Engineer: The target is archaeal ribonuclease P protein component 1.

Target sequence: MEFNKKRLAISELIGLDVKIIESENRLNMGIKGKIIDETKNMFIIKTKETRKKIIKDQCVFEFKFNGKNIQINGKSLSVRPEERIKQR

Starting minibinder sequence: DPLEGFREAFMVLLERARRLPASREERRQARQVALLFFILLGQEGPSPENLRRLERAVEELRRRTDNEEARRYYREMARAAREFRRELERRLRQ

All structures and outcomes here are computed predictions for the binding interface, not measurements.

What does the binder mutation Gln32→Ala do?

Analyst: Gln32, in helix 2, hydrogen-bonds to the backbone of target Glu12 and lies against that residue, Leu16 and Phe65. Alanine is expected to hurt badly. The binder can no longer be placed reliably, probably because a methyl group supplies neither the bond nor the reach. The starting sequence remains the working design.

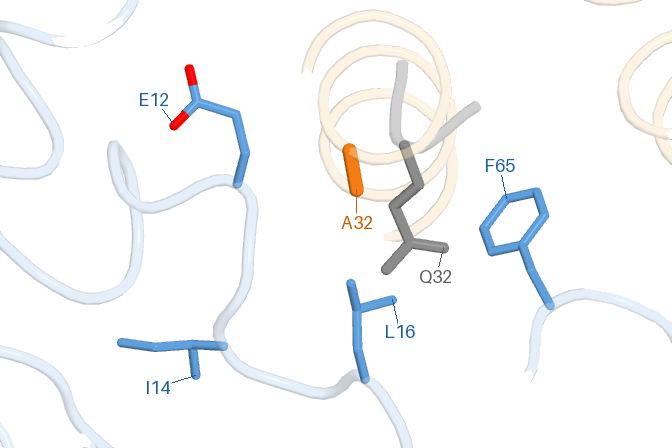
Gln32→Ala, with the old side chain gray, the new one orange, and target Glu12, Ile14, Leu16 and Phe65 blue. The close-ups each come from a single predicted structure, whose polar contacts are dashed; the text counts only contacts that most of the models share.

Engineer: What about Gln43→Glu?

Analyst: This binder loop residue touches target Ser76 and hydrogen-bonds to it. The mutation is expected to reduce affinity sharply, and no dependable complex emerges. Glutamate has a similar shape, so the likely problem is trading a hydrogen-bond donor for a negative charge.

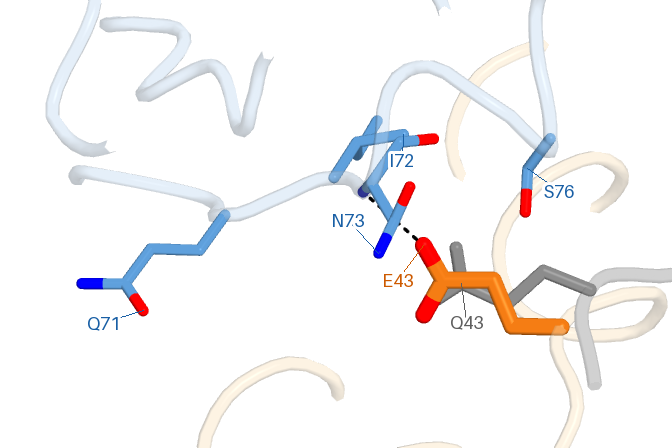
Gln43→Glu beside target Gln71, Ile72, Asn73 and Ser76.

Engineer: And Leu35→Glu, in helix 2?

Analyst: Leu35 rests against target Glu12 and Leu13. This design is expected to hurt greatly. Its binding arrangement is uncertain, but the mutation plausibly removes a hydrophobic contact while placing one acid beside another.

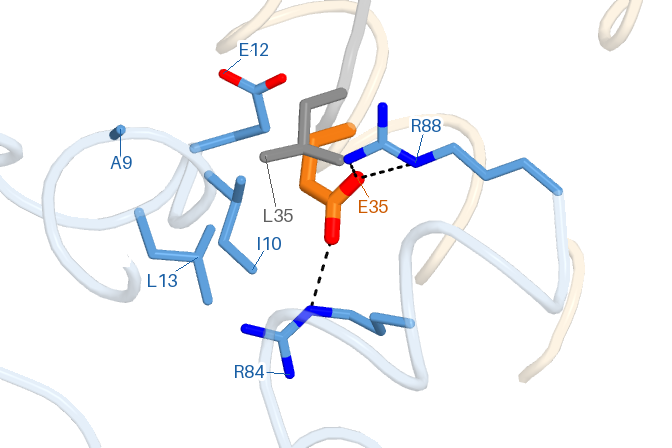
Leu35→Glu with target Glu12, Leu13, Arg84 and Arg88.

Engineer: How do Arg18→Lys and Ala57→Lys fare together?

Analyst: Arg18, in helix 1, contacts target Leu8, while Ala57, in helix 3, meets target Phe65. The pair is expected to reduce affinity severely, leaving no trustworthy placement. Lysine may crowd the space alanine occupies, though either mutation could be responsible.

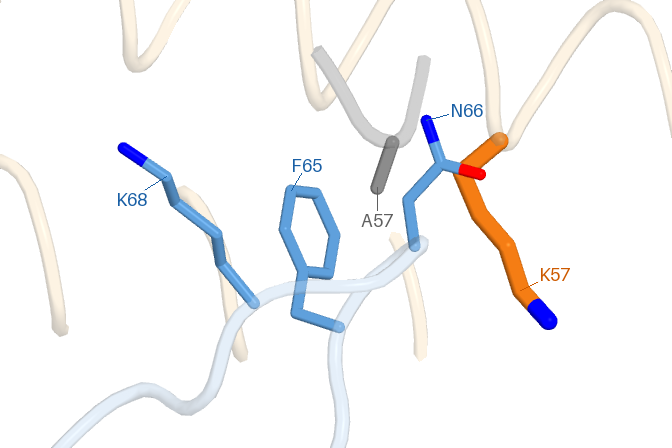
Ala57→Lys near target Phe65, Asn66 and Lys68.

Engineer: What happens with Gly5→Glu and Arg56→Glu?

Analyst: Gly5, in helix 1, has no consistent target contact, and Arg56, in helix 3, only grazes target Lys68. Together the mutations are expected to help, and both enter the working design.

Glu56 forms a salt bridge with target Lys68, which binder Ala57 now touches too, while Glu5 stays off the interface. Binder Gln43 loses its hydrogen bond to target Ser76, and binder Arg53 its contact with target Ile70. Relieving repulsion near the lysine may matter, as may replacing a flexible glycine in a helix, but the effects cannot be separated.

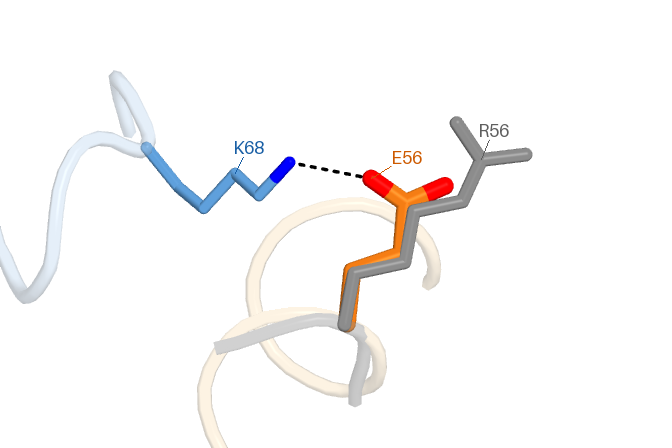
Arg56→Glu beside target Lys68.

Engineer: What does Leu54→Val do?

Analyst: Leu54, in helix 3, sits against target Ile70. Valine is expected to hurt, so leucine stays. The Ile70 contact survives, but binder Ala57 loses target Phe65, and binder Arg28 loses a hydrogen bond to the backbone of target Ser11. Valine is shorter and less suited to helices, so it may shift how the binder sits.

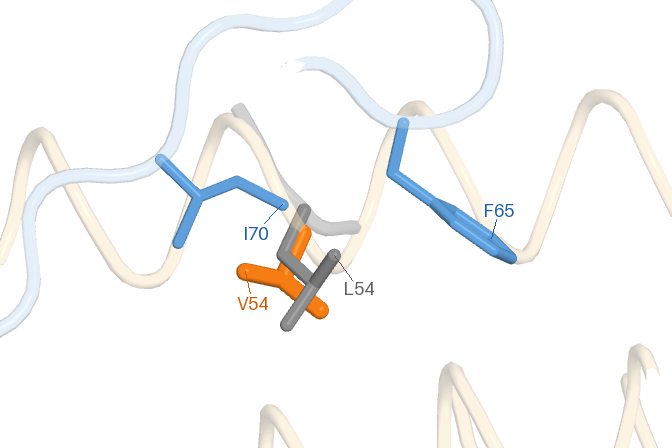
Leu54→Val with target Phe65 and Ile70.

Engineer: And Ala81→Gly?

Analyst: Ala81 lies in helix 4, without any lasting target contact. The mutation is expected to enhance affinity and joins the working design. Glycine has no target partner either, while binder Ala57 and Leu61 lose their contacts with target Lys68 and Asn66, respectively. The contacts do not explain this gain.

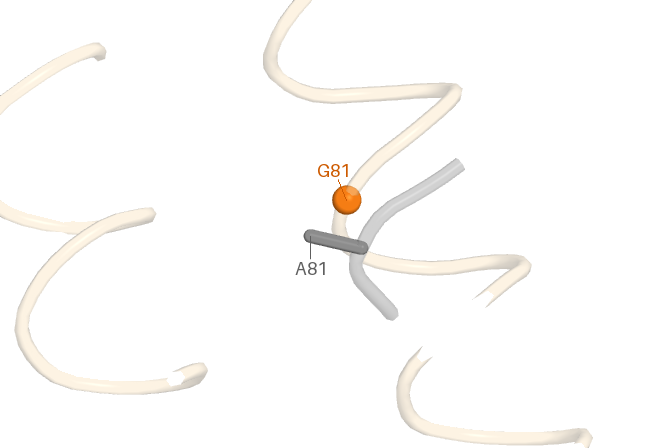
Ala81→Gly, with no target residue close enough to show.

Engineer: What about Met11→Asp with Leu54→Ile?

Analyst: Met11, in helix 1, leans on target Ile85, and Leu54 on target Ile70. This design is expected to hurt considerably and is set aside. Asp11 touches target Arg88 instead, and Ile54 hardly reaches Ile70. Binder Asn50 and Ala57 lose target Ile70 and Phe65, although binder Leu36, Ala57 and Leu61 pick up target Phe63, Lys68 and Asn66, respectively. Poorer coverage of both target isoleucines is a plausible cause, with neither mutation singled out.

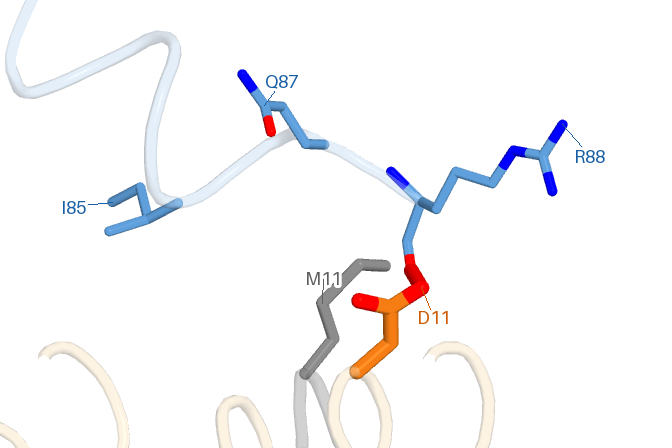
Met11→Asp near target Ile85, Gln87 and Arg88.

Engineer: How does Met11→Arg compare with the working design?

Analyst: It replaces the same methionine against target Ile85. Arginine is expected to enhance affinity, and it is carried forward. It hydrogen-bonds to the Ile85 backbone, while binder Leu35 loses contact with target Glu12. A long side chain ending in hydrogen-bond donors seems to suit this spot, offering something aspartate cannot.

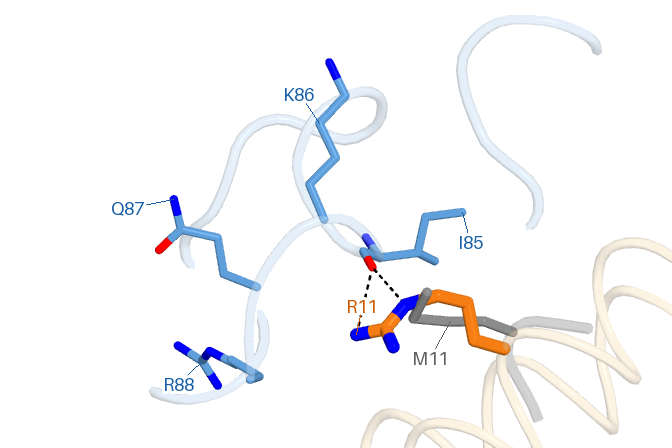
Met11→Arg with target Ile85, Lys86, Gln87 and Arg88.

Engineer: What does Arg7→Asp do?

Analyst: In the working design, this helix 1 arginine only brushes target Gln87 and Arg88. Predicted affinity is about unchanged, so Arg7 stays. Asp7 makes a salt bridge with target Arg88, which binder Phe38 also touches and hydrogen-bonds through its backbone. Binder Leu35 regains target Glu12. The cost of removing water from the charged groups may offset these additions.

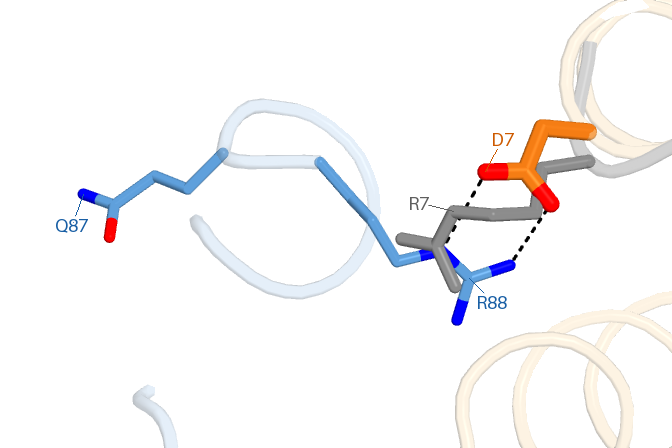
Arg7→Asp beside target Gln87 and Arg88.

Engineer: And Arg53→Lys?

Analyst: Arg53, in helix 3, hydrogen-bonds to the backbone of target Asn69. Lysine is expected to make little difference and is not adopted. It keeps that bond and touches target Lys68 and Ile70. Target Glu12 regains binder Leu35 but loses a salt bridge with binder Arg18, and binder Leu40 loses target Ile70. Either long, basic side chain appears able to serve as the donor.

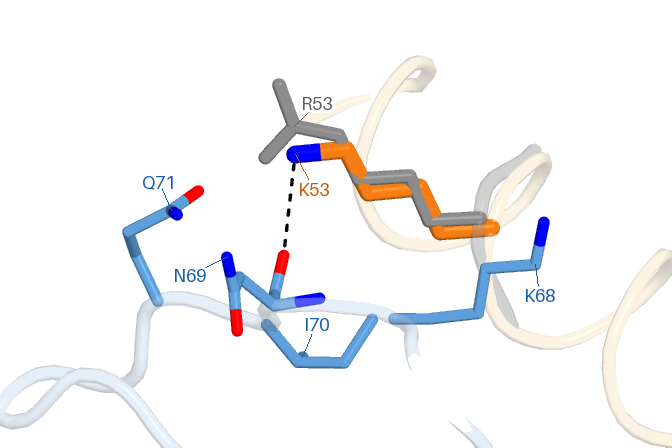
Arg53→Lys with target Lys68, Asn69, Ile70 and Gln71.

Engineer: What happens with Phe38→Lys?

Analyst: Phe38, in helix 2, lies against target Ile85. Lysine is expected to reduce affinity drastically, and the binder has no reliable position. A flexible, charged chain is probably a poor substitute for a broad hydrophobic ring beside isoleucine.

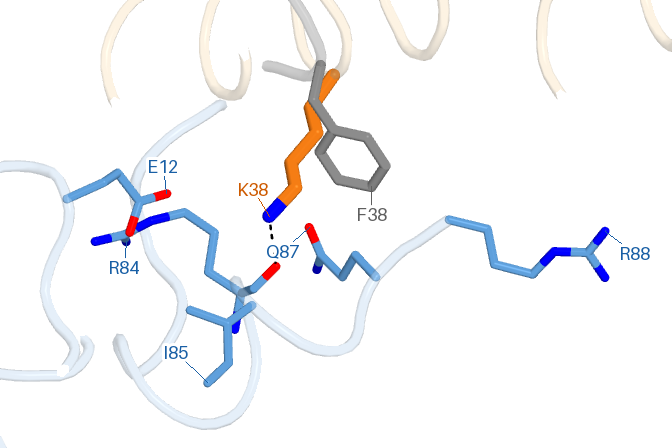
Phe38→Lys near target Glu12, Arg84, Ile85, Gln87 and Arg88.

Engineer: How about Ala57→Tyr?

Analyst: Ala57 touches target Phe65. Tyrosine is expected to hurt a great deal. It reaches both Phe65 and Asn66 on the target, binder Glu60 gains a hydrogen bond to that asparagine, and binder Leu35 regains target Glu12. However, binder Gln32, Val33 and Leu61 all lose Phe65. The bulky ring seems to disrupt the cluster around that phenylalanine, which would also fit the earlier design containing Lys57.

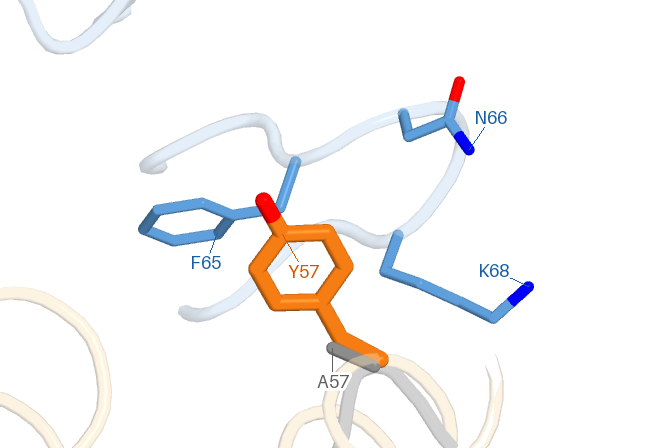
Ala57→Tyr beside target Phe65, Asn66 and Lys68.

Engineer: What about Arg7→Val?

Analyst: Arg7 still makes only glancing contact with target Gln87 and Arg88. The mutation is expected to reduce affinity and is dropped. Valine finds no consistent partner, though binder Leu35 regains target Glu12. Since arginine and aspartate fare alike, the position may prefer a polar side chain of either charge, but the contacts offer little explanation.

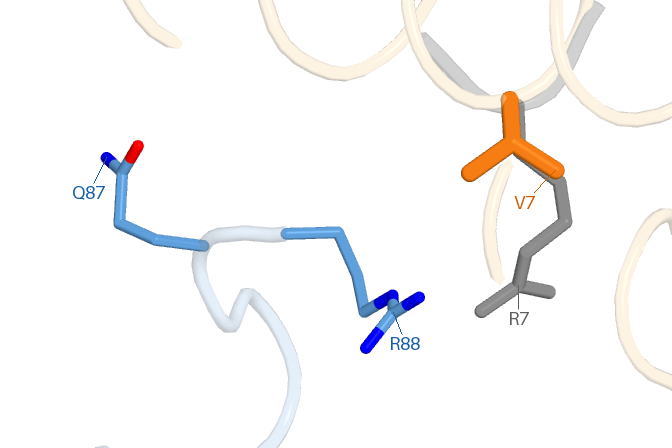
Arg7→Val near target Gln87 and Arg88.

Engineer: And Glu56→Gln?

Analyst: Glu56 lies along target Lys68 and forms a salt bridge with it. Glutamine is expected to leave affinity roughly level, so the working design keeps glutamate. The amide still touches Lys68 and hydrogen-bonds to it, suggesting that a neutral polar partner is enough.

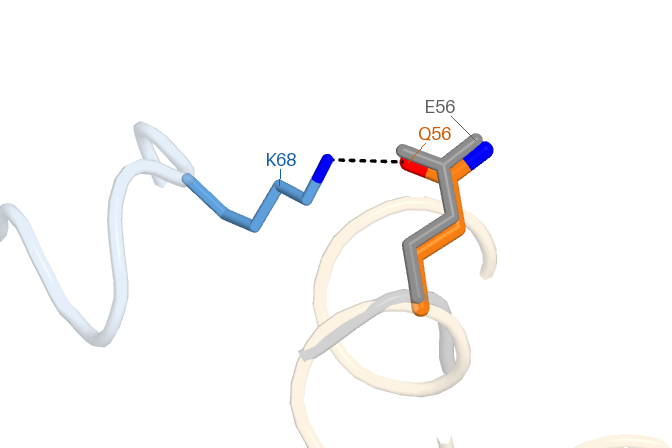
Glu56→Gln beside target Lys68.

Engineer: How do Arg7→Asp and Leu61→Ala fare together?

Analyst: Arg7 skims target Gln87 and Arg88, and Leu61, in helix 3, rests on target Phe65. The combination is expected to hurt severely, with no dependable complex predicted. Because Arg7→Asp alone is neutral, the likely cause is shortening Leu61 and uncovering part of Phe65, though the mutations could also interact.

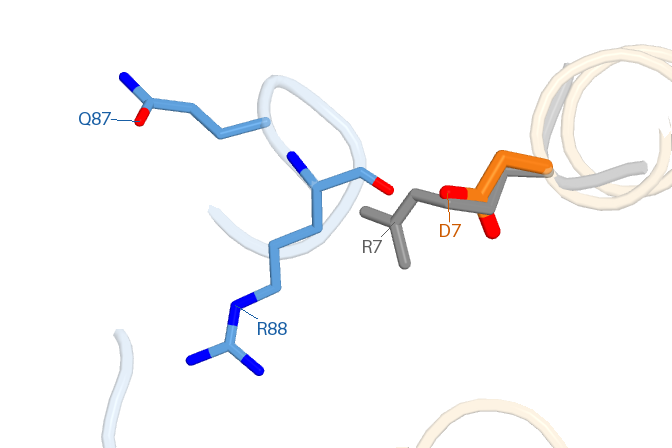
Arg7→Asp near target Gln87 and Arg88, with the variant superimposed on the working design's pose.

Engineer: Which design comes out best overall?

Analyst: The one carrying Gly5→Glu, Met11→Arg, Arg56→Glu and Ala81→Gly. Together, these are expected to enhance affinity greatly over the start.

Final sequence: DPLEEFREAFRVLLERARRLPASREERRQARQVALLFFILLGQEGPSPENLRRLEEAVEELRRRTDNEEARRYYREMARAGREFRRELERRLRQ

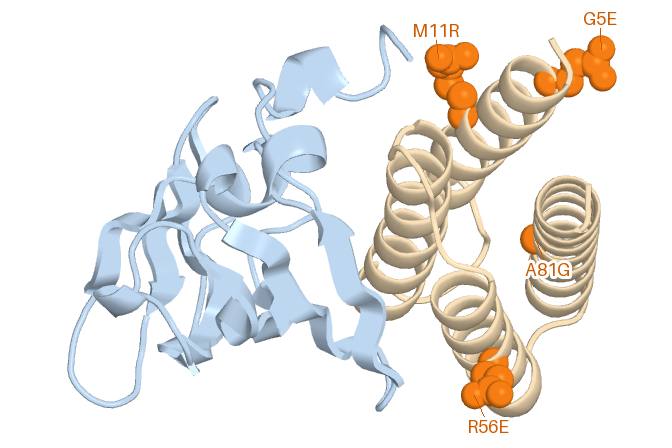
The whole final complex, with the target pale blue, the binder pale orange and side chains that differ from the start as orange spheres.

Engineer: What does this target want from a binder?

Analyst: The predictions favor a close hydrophobic fit around target Phe65, supplied by binder Val33, Leu36, a small Ala57 and a full-sized Leu61. Binder Gln32 adds to that cluster while bonding to the target backbone. They also favor binder Leu35 against target Leu13, Leu54 against target Ile70 and the ring of Phe38 against target Ile85.

Around these patches, they favor hydrogen-bond donors that reach the target backbone: arginine at binder position 11, neutral glutamine at 43, and arginine or lysine at 53. Glutamate or glutamine at binder position 56 suits target Lys68, and position 7 accepts arginine or aspartate better than valine.

The predictions argue against putting charge at binder positions 35, 38 or 43, adding bulk at 57, and shortening the side chains at 32, 54 or probably 61. A new contact is not necessarily a predicted gain, particularly when it displaces the residues already surrounding target Phe65.